# Engineering a minibinder against a putative hydrolase

The target was a putative hydrolase from Actinomycetes.

Target sequence: MTDQPLIAVDVVPVAWTQAGLVVGTARRRFEPFIGRFALPGVLLGAGERLSDAAGRALDSKAGIGASSVRHLFQIGAFDGPDREPRRHAISVAFVAVIDPGVVDGGAAEVSWTRADEESALPFDHNAIVAVALTQIRQRLWSDDDTTRALTGPWFSTPDAVRLTSDVTGQPVHQSNLRRALAGHSRLRSTQAPDVGKPGRRPLVWEWSSADGD

Starting binder sequence: DEEAERVAREINRLFERAQELAEMLRSGKYSEEEKARIREEFREVMAEVQKLQARWFALTGKF

Predicted structure:
Amino acid sequence: MTDQPLIAVDVVPVAWTQAGLVVGTARRRFEPFIGRFALPGVLLGAGERLSDAAGRALDSKAGIGASSVRHLFQIGAFDGPDREPRRHAISVAFVAVIDPGVVDGGAAEVSWTRADEESALPFDHNAIVAVALTQIRQRLWSDDDTTRALTGPWFSTPDAVRLTSDVTGQPVHQSNLRRALAGHSRLRSTQAPDVGKPGRRPLVWEWSSADGD
Amino acid sequence: DEEAERVAREINRLFERAQELAEMLRSGKYSEEEKARIREEFREVMAEVQKLQARWFALTGKF
């Protein structure tokens, strides 16, 4: 009879900042990897829901309270490296899109690094981050909750271009993006105020909070 | 106990090497051919770290 694996819950905190898309990691307090930065994570408690464990991991390991989490979604289960020796735990991983103000506040317990930089992370966390970034790329402009969490409540067309480039790492077809924004049912636009800059004034897009009657 | 401490030290030693390799990849100092070799070593080092992580868990029940 084989023992049951433990269930870990790991969270990939992300934020879109002036430095680009960044990923958060928390300083580990115990071996292995004591003092190194890893994804915040906890073991699932008896009777605890997965999303509650994700929130607990963010709060207890990274000091990121629920009010700073704009959106949280599950990205799958990870069974780690192969069976040598035996599988010990499965991680259910989440992405948390974080208010970028937390990044500016910069607790020493949390490290924020650009998503496009090479890194070494403990455990299988590099693999978890890779899936998280793929999921964010797939969700951008197609999942409103993820996109709104990244942009905040409003953004300019240049913001949307920069966000898209930061997330995809690819050149952005601005006319296609603007057309998609213009057709989006939950975005409203206005022209940015004239500040004397050369060229066209960019549109400012605002997320609607609710439909009218 | 004593074996767990040896495993933790070896994890740390190899992980330091993995971090050095990641820094080399970020540095801009290497050709694409050199980066390919650095990435291969990174993968090998991380595979060994992951084996030791599994051993650590088997000894301690902890992550």

All structures and binding outcomes described here were computed predictions, not measurements.

## Helix contacts around target F33

The first candidate, I11L/F42N, was predicted to bind worse than the starting design, which remained the working design. On helix 1, L11 kept the contact with target F33 and added P32. On helix 2, N42 lost the phenylalanine's contact with target A120, while binder V49 left target F33 and binder Q50 lost its hydrogen bond to the target F123 backbone. Lost nonpolar packing was a plausible cause, though neither mutation was isolated.

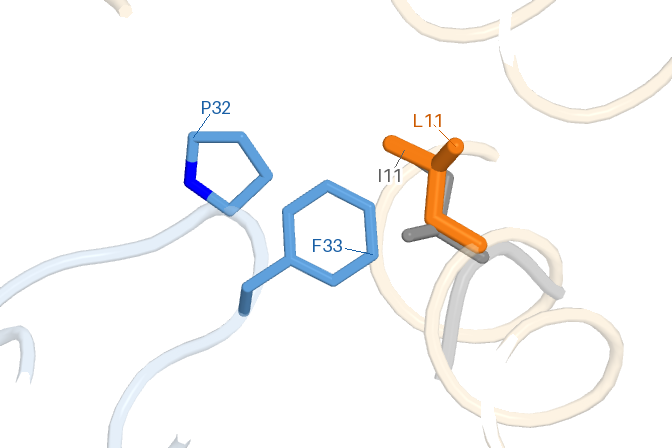
I11L beside target P32 and F33, with the old side chain gray, the new one orange and target residues blue. The close-ups each come from a single predicted structure, whose polar contacts are dashed; a bond that most other predictions lack is treated as absent in the text.

Introducing Q53A gave tighter predicted binding, and this candidate became the working design. Alanine on helix 2 kept the glutamine's contacts with target F33 and F123, while binder Q50, F57 and A58 gained target D124, A89 and E84, respectively. A methyl group probably fitted against the aromatic rings better than a long polar side chain, letting the helix settle.

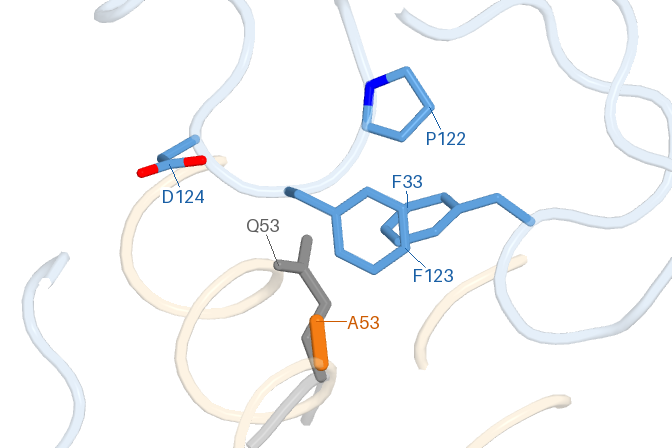
Q53A with target F33, P122, F123 and D124.

For the binder carrying K35E/A53Q, modelled association was disfavored relative to the working design. Neither lysine nor glutamate at position 35 held a steady target contact. Restored Q53 still met target F33 and F123, but binder Q50 lost target D124, consistent with a preference for alanine at 53.

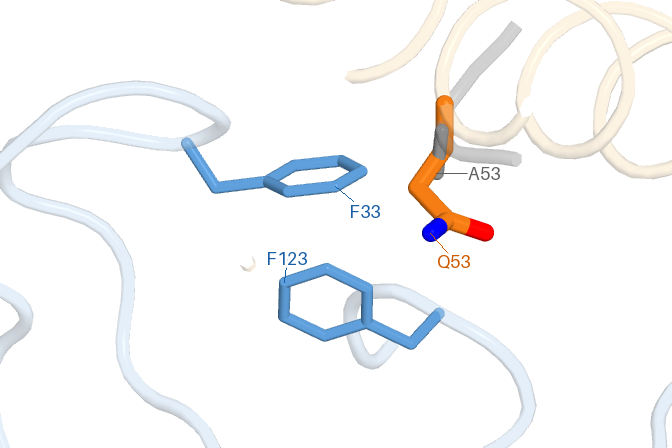
A53Q against target F33 and F123.

## The terminal loop and the target R36 region

E16D/F63M seemed to hurt predicted binding. On helix 1, D16 preserved the salt bridge to target R36. In the terminal loop, F63 had lain against target A8, L43, A89 and F123, whereas methionine reached L6 and L43. Despite gains elsewhere, binder A53 also lost target F123, and binder Q50 lost target D124. The flexible methionine may have filled this nonpolar patch less well.

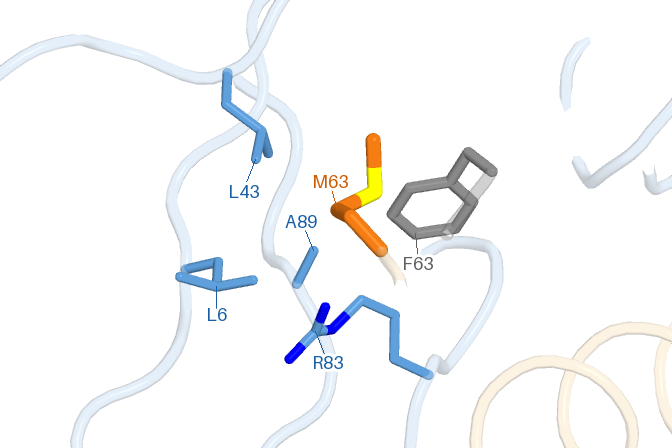
F63M near target L6, L43, R83 and A89, with the old binder laid onto the new pose.

The outcome of F15L/Q19N/A58L was a large loss of predicted binding, and the binder could not be placed reliably. On helix 1, F15 had nestled among target F33, R36, A120, L121 and P122, and Q19 had hydrogen-bonded to R36. On helix 2, A58 had touched target E84. Losing the broad F15 ring was a likely, but unisolated, cause.

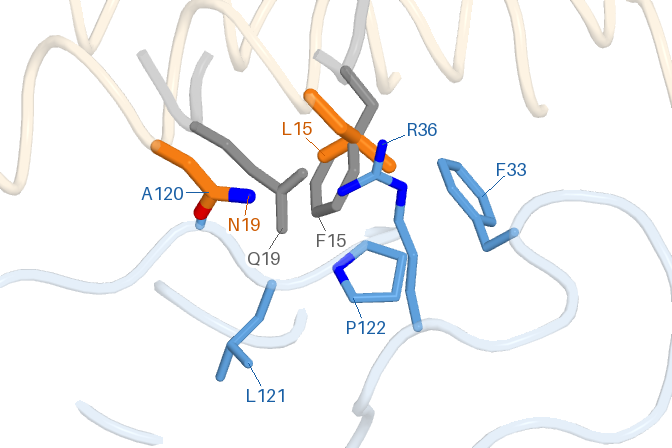
F15L/Q19N with target F33, R36, A120, L121 and P122.

## Helix 2 and the target loops

Against the working design, W56F/A58L was computed to be equivalent and was not kept. Phenylalanine covered target E31 and P32 as tryptophan had, suggesting that a smaller ring sufficed. L58 exchanged contact with target E84 for a glancing approach to R87. Other contacts, including binder E16's salt bridge, disappeared without evident net cost.

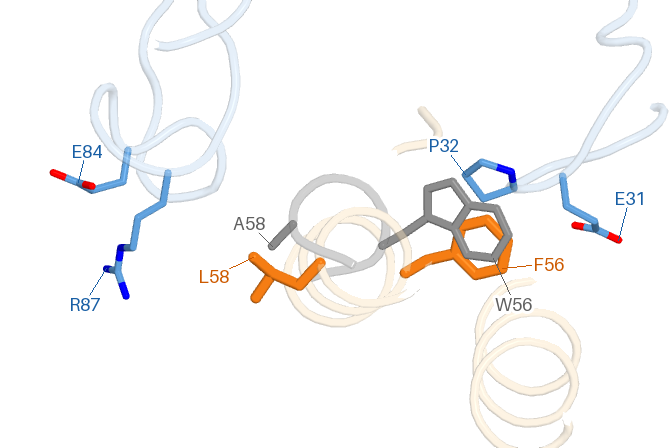
W56F/A58L near target E31, P32, E84 and R87.

Introducing V49A gave far looser predicted binding, with no dependable bound arrangement. Valine on helix 2 had rested against target F33. This mutation came alone, so the loss belonged to it; alanine was presumably too short to support the ring from this position.

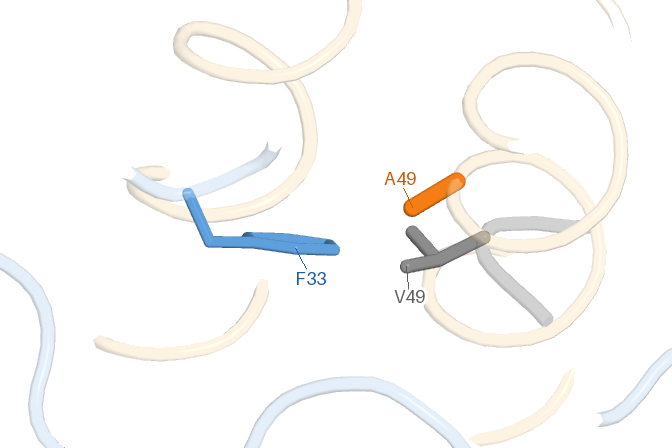
V49A beside target F33.

With A22I/F57Y, predicted association was disfavored. On helix 1, I22 extended alanine's contact with target S119 to E118 and A120, but nearby binder R26 lost its packing against target E117 and E118. Y57 left the phenylalanine's site at target L6, R87, H88 and A89 for P32 and F123. Either added bulk at 22 or the hydroxyl at 57 could have disturbed the fit.

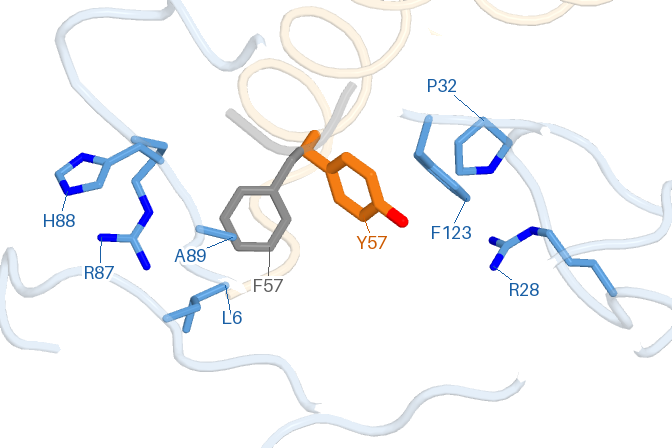
F57Y among target L6, R28, P32, R87, H88, A89 and F123.

R9K/W56Y appeared to help predicted binding, and both mutations entered the working design. Position 9 on helix 1 had no lasting target contact before or after, and Y56 lay against target E31 and P32 just as tryptophan had. Aromatic rings often stack well on proline, but the unchanged contacts did not explain the gain.

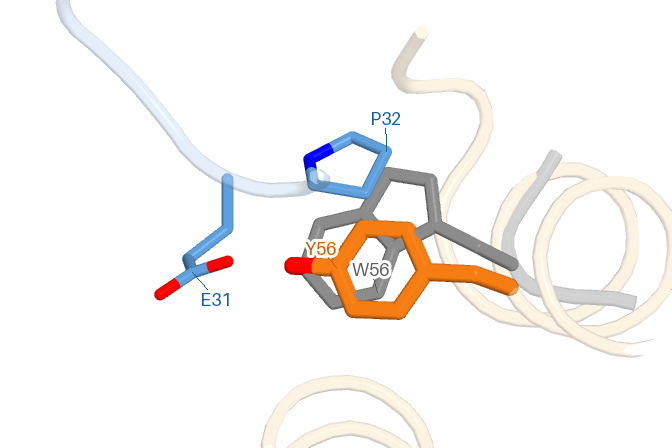
W56Y against target E31 and P32.

## The edges near target E118 and L43

The outcome of R39Y/M46I/F63Y was a large loss of computed binding. On helix 2, Y39 forfeited arginine's salt bridge to target E118, while position 46 stayed marginal, near target L121 and N126. Y63 retained the phenylalanine's contacts and added hydrogen bonds to target D10, H125 and R28. These perhaps failed to repay the lost charge pair or the cost of burying a hydroxyl.

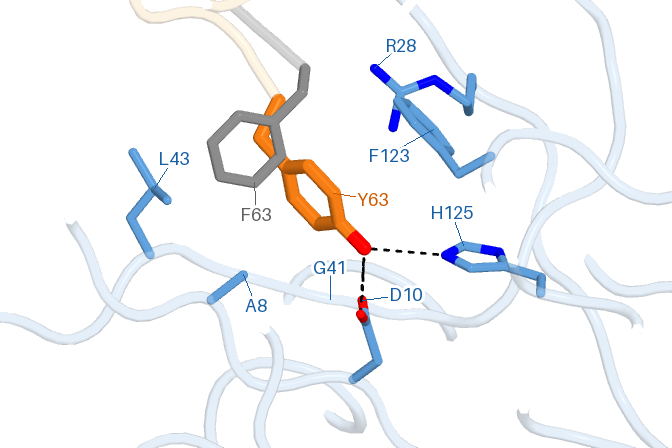
F63Y among target A8, D10, R28, G41, L43, F123 and H125.

Compared with the working design, Q19L/R26S/A54K was predicted to be far worse. L19 traded a hydrogen bond to target R36 for packing against R36 and A120. S26 still bonded to the target E118 backbone but lost arginine's packing and its salt bridge to E117; binder R39's salt bridge also vanished. Where A54 had grazed target D82 and E84, lysine brought positive charge near R87. Lost attraction and new repulsion probably combined.

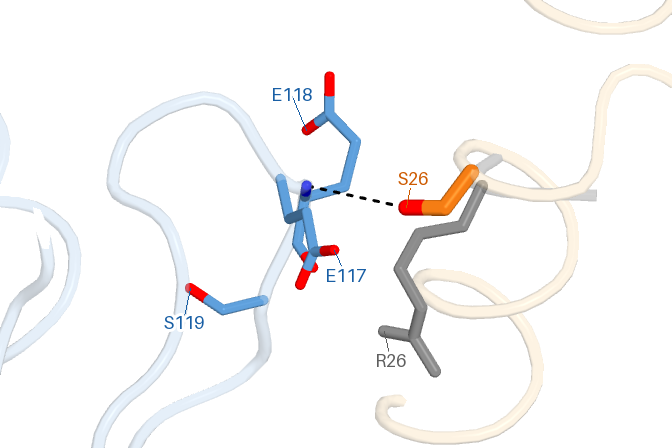
R26S beside target E117, E118 and S119.

Introducing E16D/Q19V/F63I gave tighter modelled binding and a new working design. D16 kept the salt bridge to target R36, while V19 gave up its predecessor's hydrogen bond and only brushed R36 and A120. I63 held target L43 and F123 but released target A8. A branched aliphatic side chain may have suited this patch, although the contacts did not identify the source of the gain.

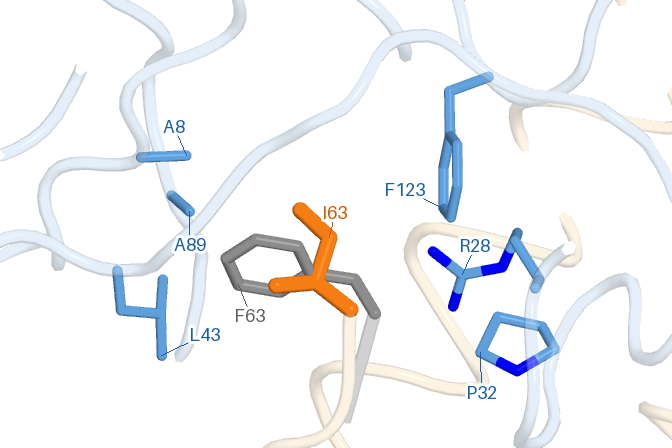
F63I among target A8, R28, P32, L43, A89 and F123.

## The binder's C-terminal region, near target F123 and R87

For the binder carrying A53G/A54N, predicted association was strongly disfavored. G53 lost alanine's contacts with target F33 and F123, and binder Q50 no longer leaned on F123. N54 skimmed target P81 instead of D82 and E84. Glycine lacks a methyl group and tends to destabilize helices, so position 53 seemed to need a small side chain rather than none.

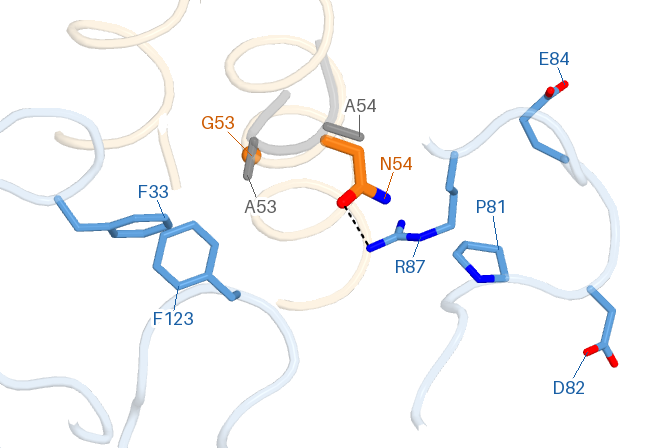
A53G/A54N with target F33, P81, D82, E84, R87 and F123.

F57I seemed not to matter for predicted binding and was not retained. Isoleucine kept target A89 but lost L6, R87 and H88, and binder A58 lost its backbone hydrogen bond to target R87. Binder I63 picked up target L6 and A89, possibly compensating.

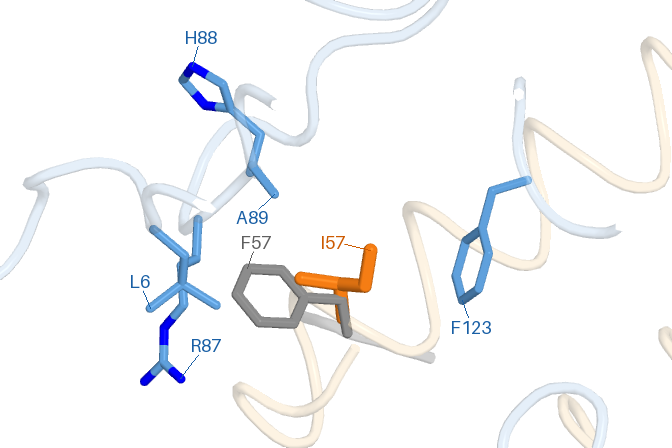
F57I near target L6, R87, H88, A89 and F123.

The outcome of D16W/Y56K/A58Q was a large loss of predicted binding, leaving no trustworthy model of the complex. The mutations removed the acid paired with target R36, the ring covering target E31 and P32, and the small residue beside target E84 and R87. Any of these could have contributed.

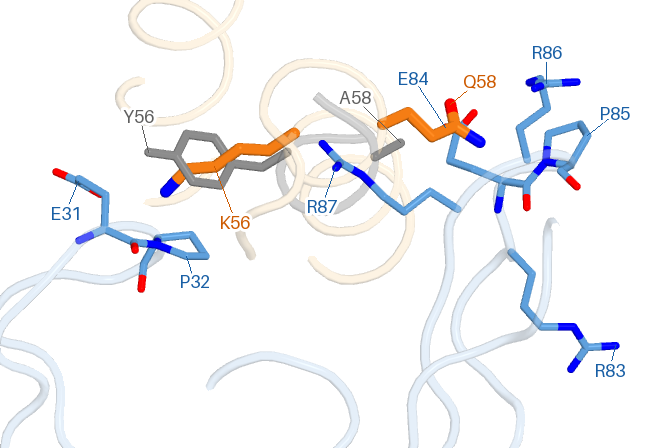
Y56K/A58Q laid onto the earlier design's pose, near target E31, P32 and R83 through R87.

Relative to the working design, K62Q was computed to be equivalent and was set aside. This loop lysine had only grazed target E31 and P32, and glutamine did likewise, also brushing F30. Charge apparently mattered little at so peripheral a position.

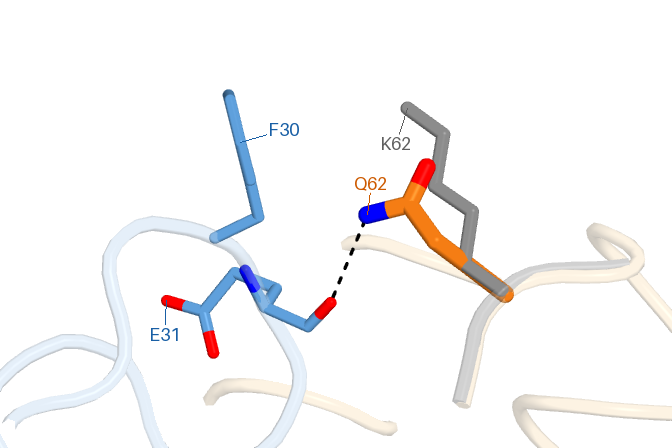
K62Q beside target F30 and E31.

Introducing A18I/M46Q/F57I gave far looser predicted binding. On helix 1, I18 firmed up a faint contact with target A120, while Q46 replaced slight contacts at target L121 and F123 with a hydrogen bond to N126. I57 again kept only target A89. Binder N12 lost a hydrogen bond to target R36, and binder A22 and R26 lost packing against target S119 and E118. Since F57I alone was neutral, crowding at 18 or polarity at 46 was the likelier cause.

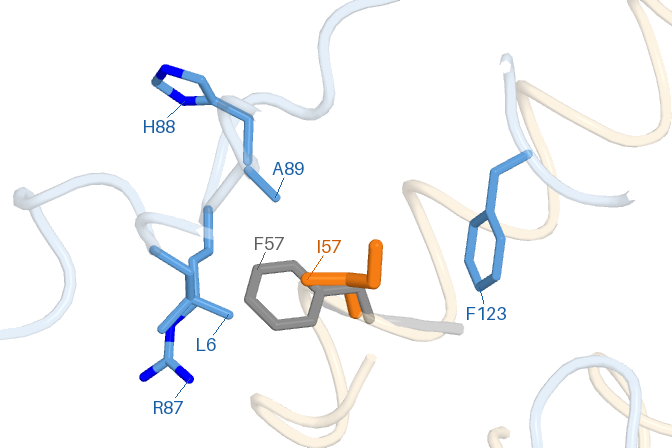
F57I with target L6, R87, H88, A89 and F123.

## The whole interface

The best design carried R9K/E16D/Q19V/Q53A/W56Y/F63I and was predicted to bind far better than the starting design.

Final binder sequence: DEEAERVAKEINRLFDRAVELAEMLRSGKYSEEEKARIREEFREVMAEVQKLAARYFALTGKI

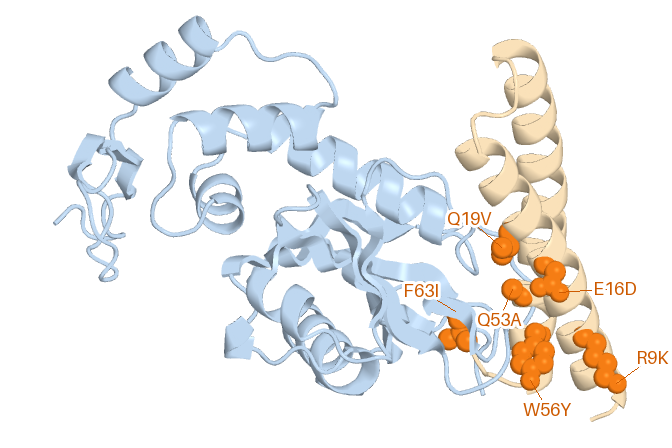
The final complex, with the target pale blue, the binder pale orange and side chains differing from the start as orange spheres.

The predictions favored a closely fitted nonpolar core against target F33 and A120 through F123. Single mutations supported valine at binder position 49 and alanine at 53, while combined mutations suggested keeping phenylalanine at 15 and 42. Around this core, the favored binder had an aromatic ring at 56 over target P32, phenylalanine or isoleucine at 57, and isoleucine at 63 against target L43. An acid at 16 paired with target R36, and arginines at 26 and 39 faced target E117 and E118.

The predictions argued against shrinking binder V49 and, less directly, against glycine at 53, positive charge near target R87, and giving up core rings or the arginines. New hydrogen bonds did not rescue candidates that had surrendered established packing or charge pairs.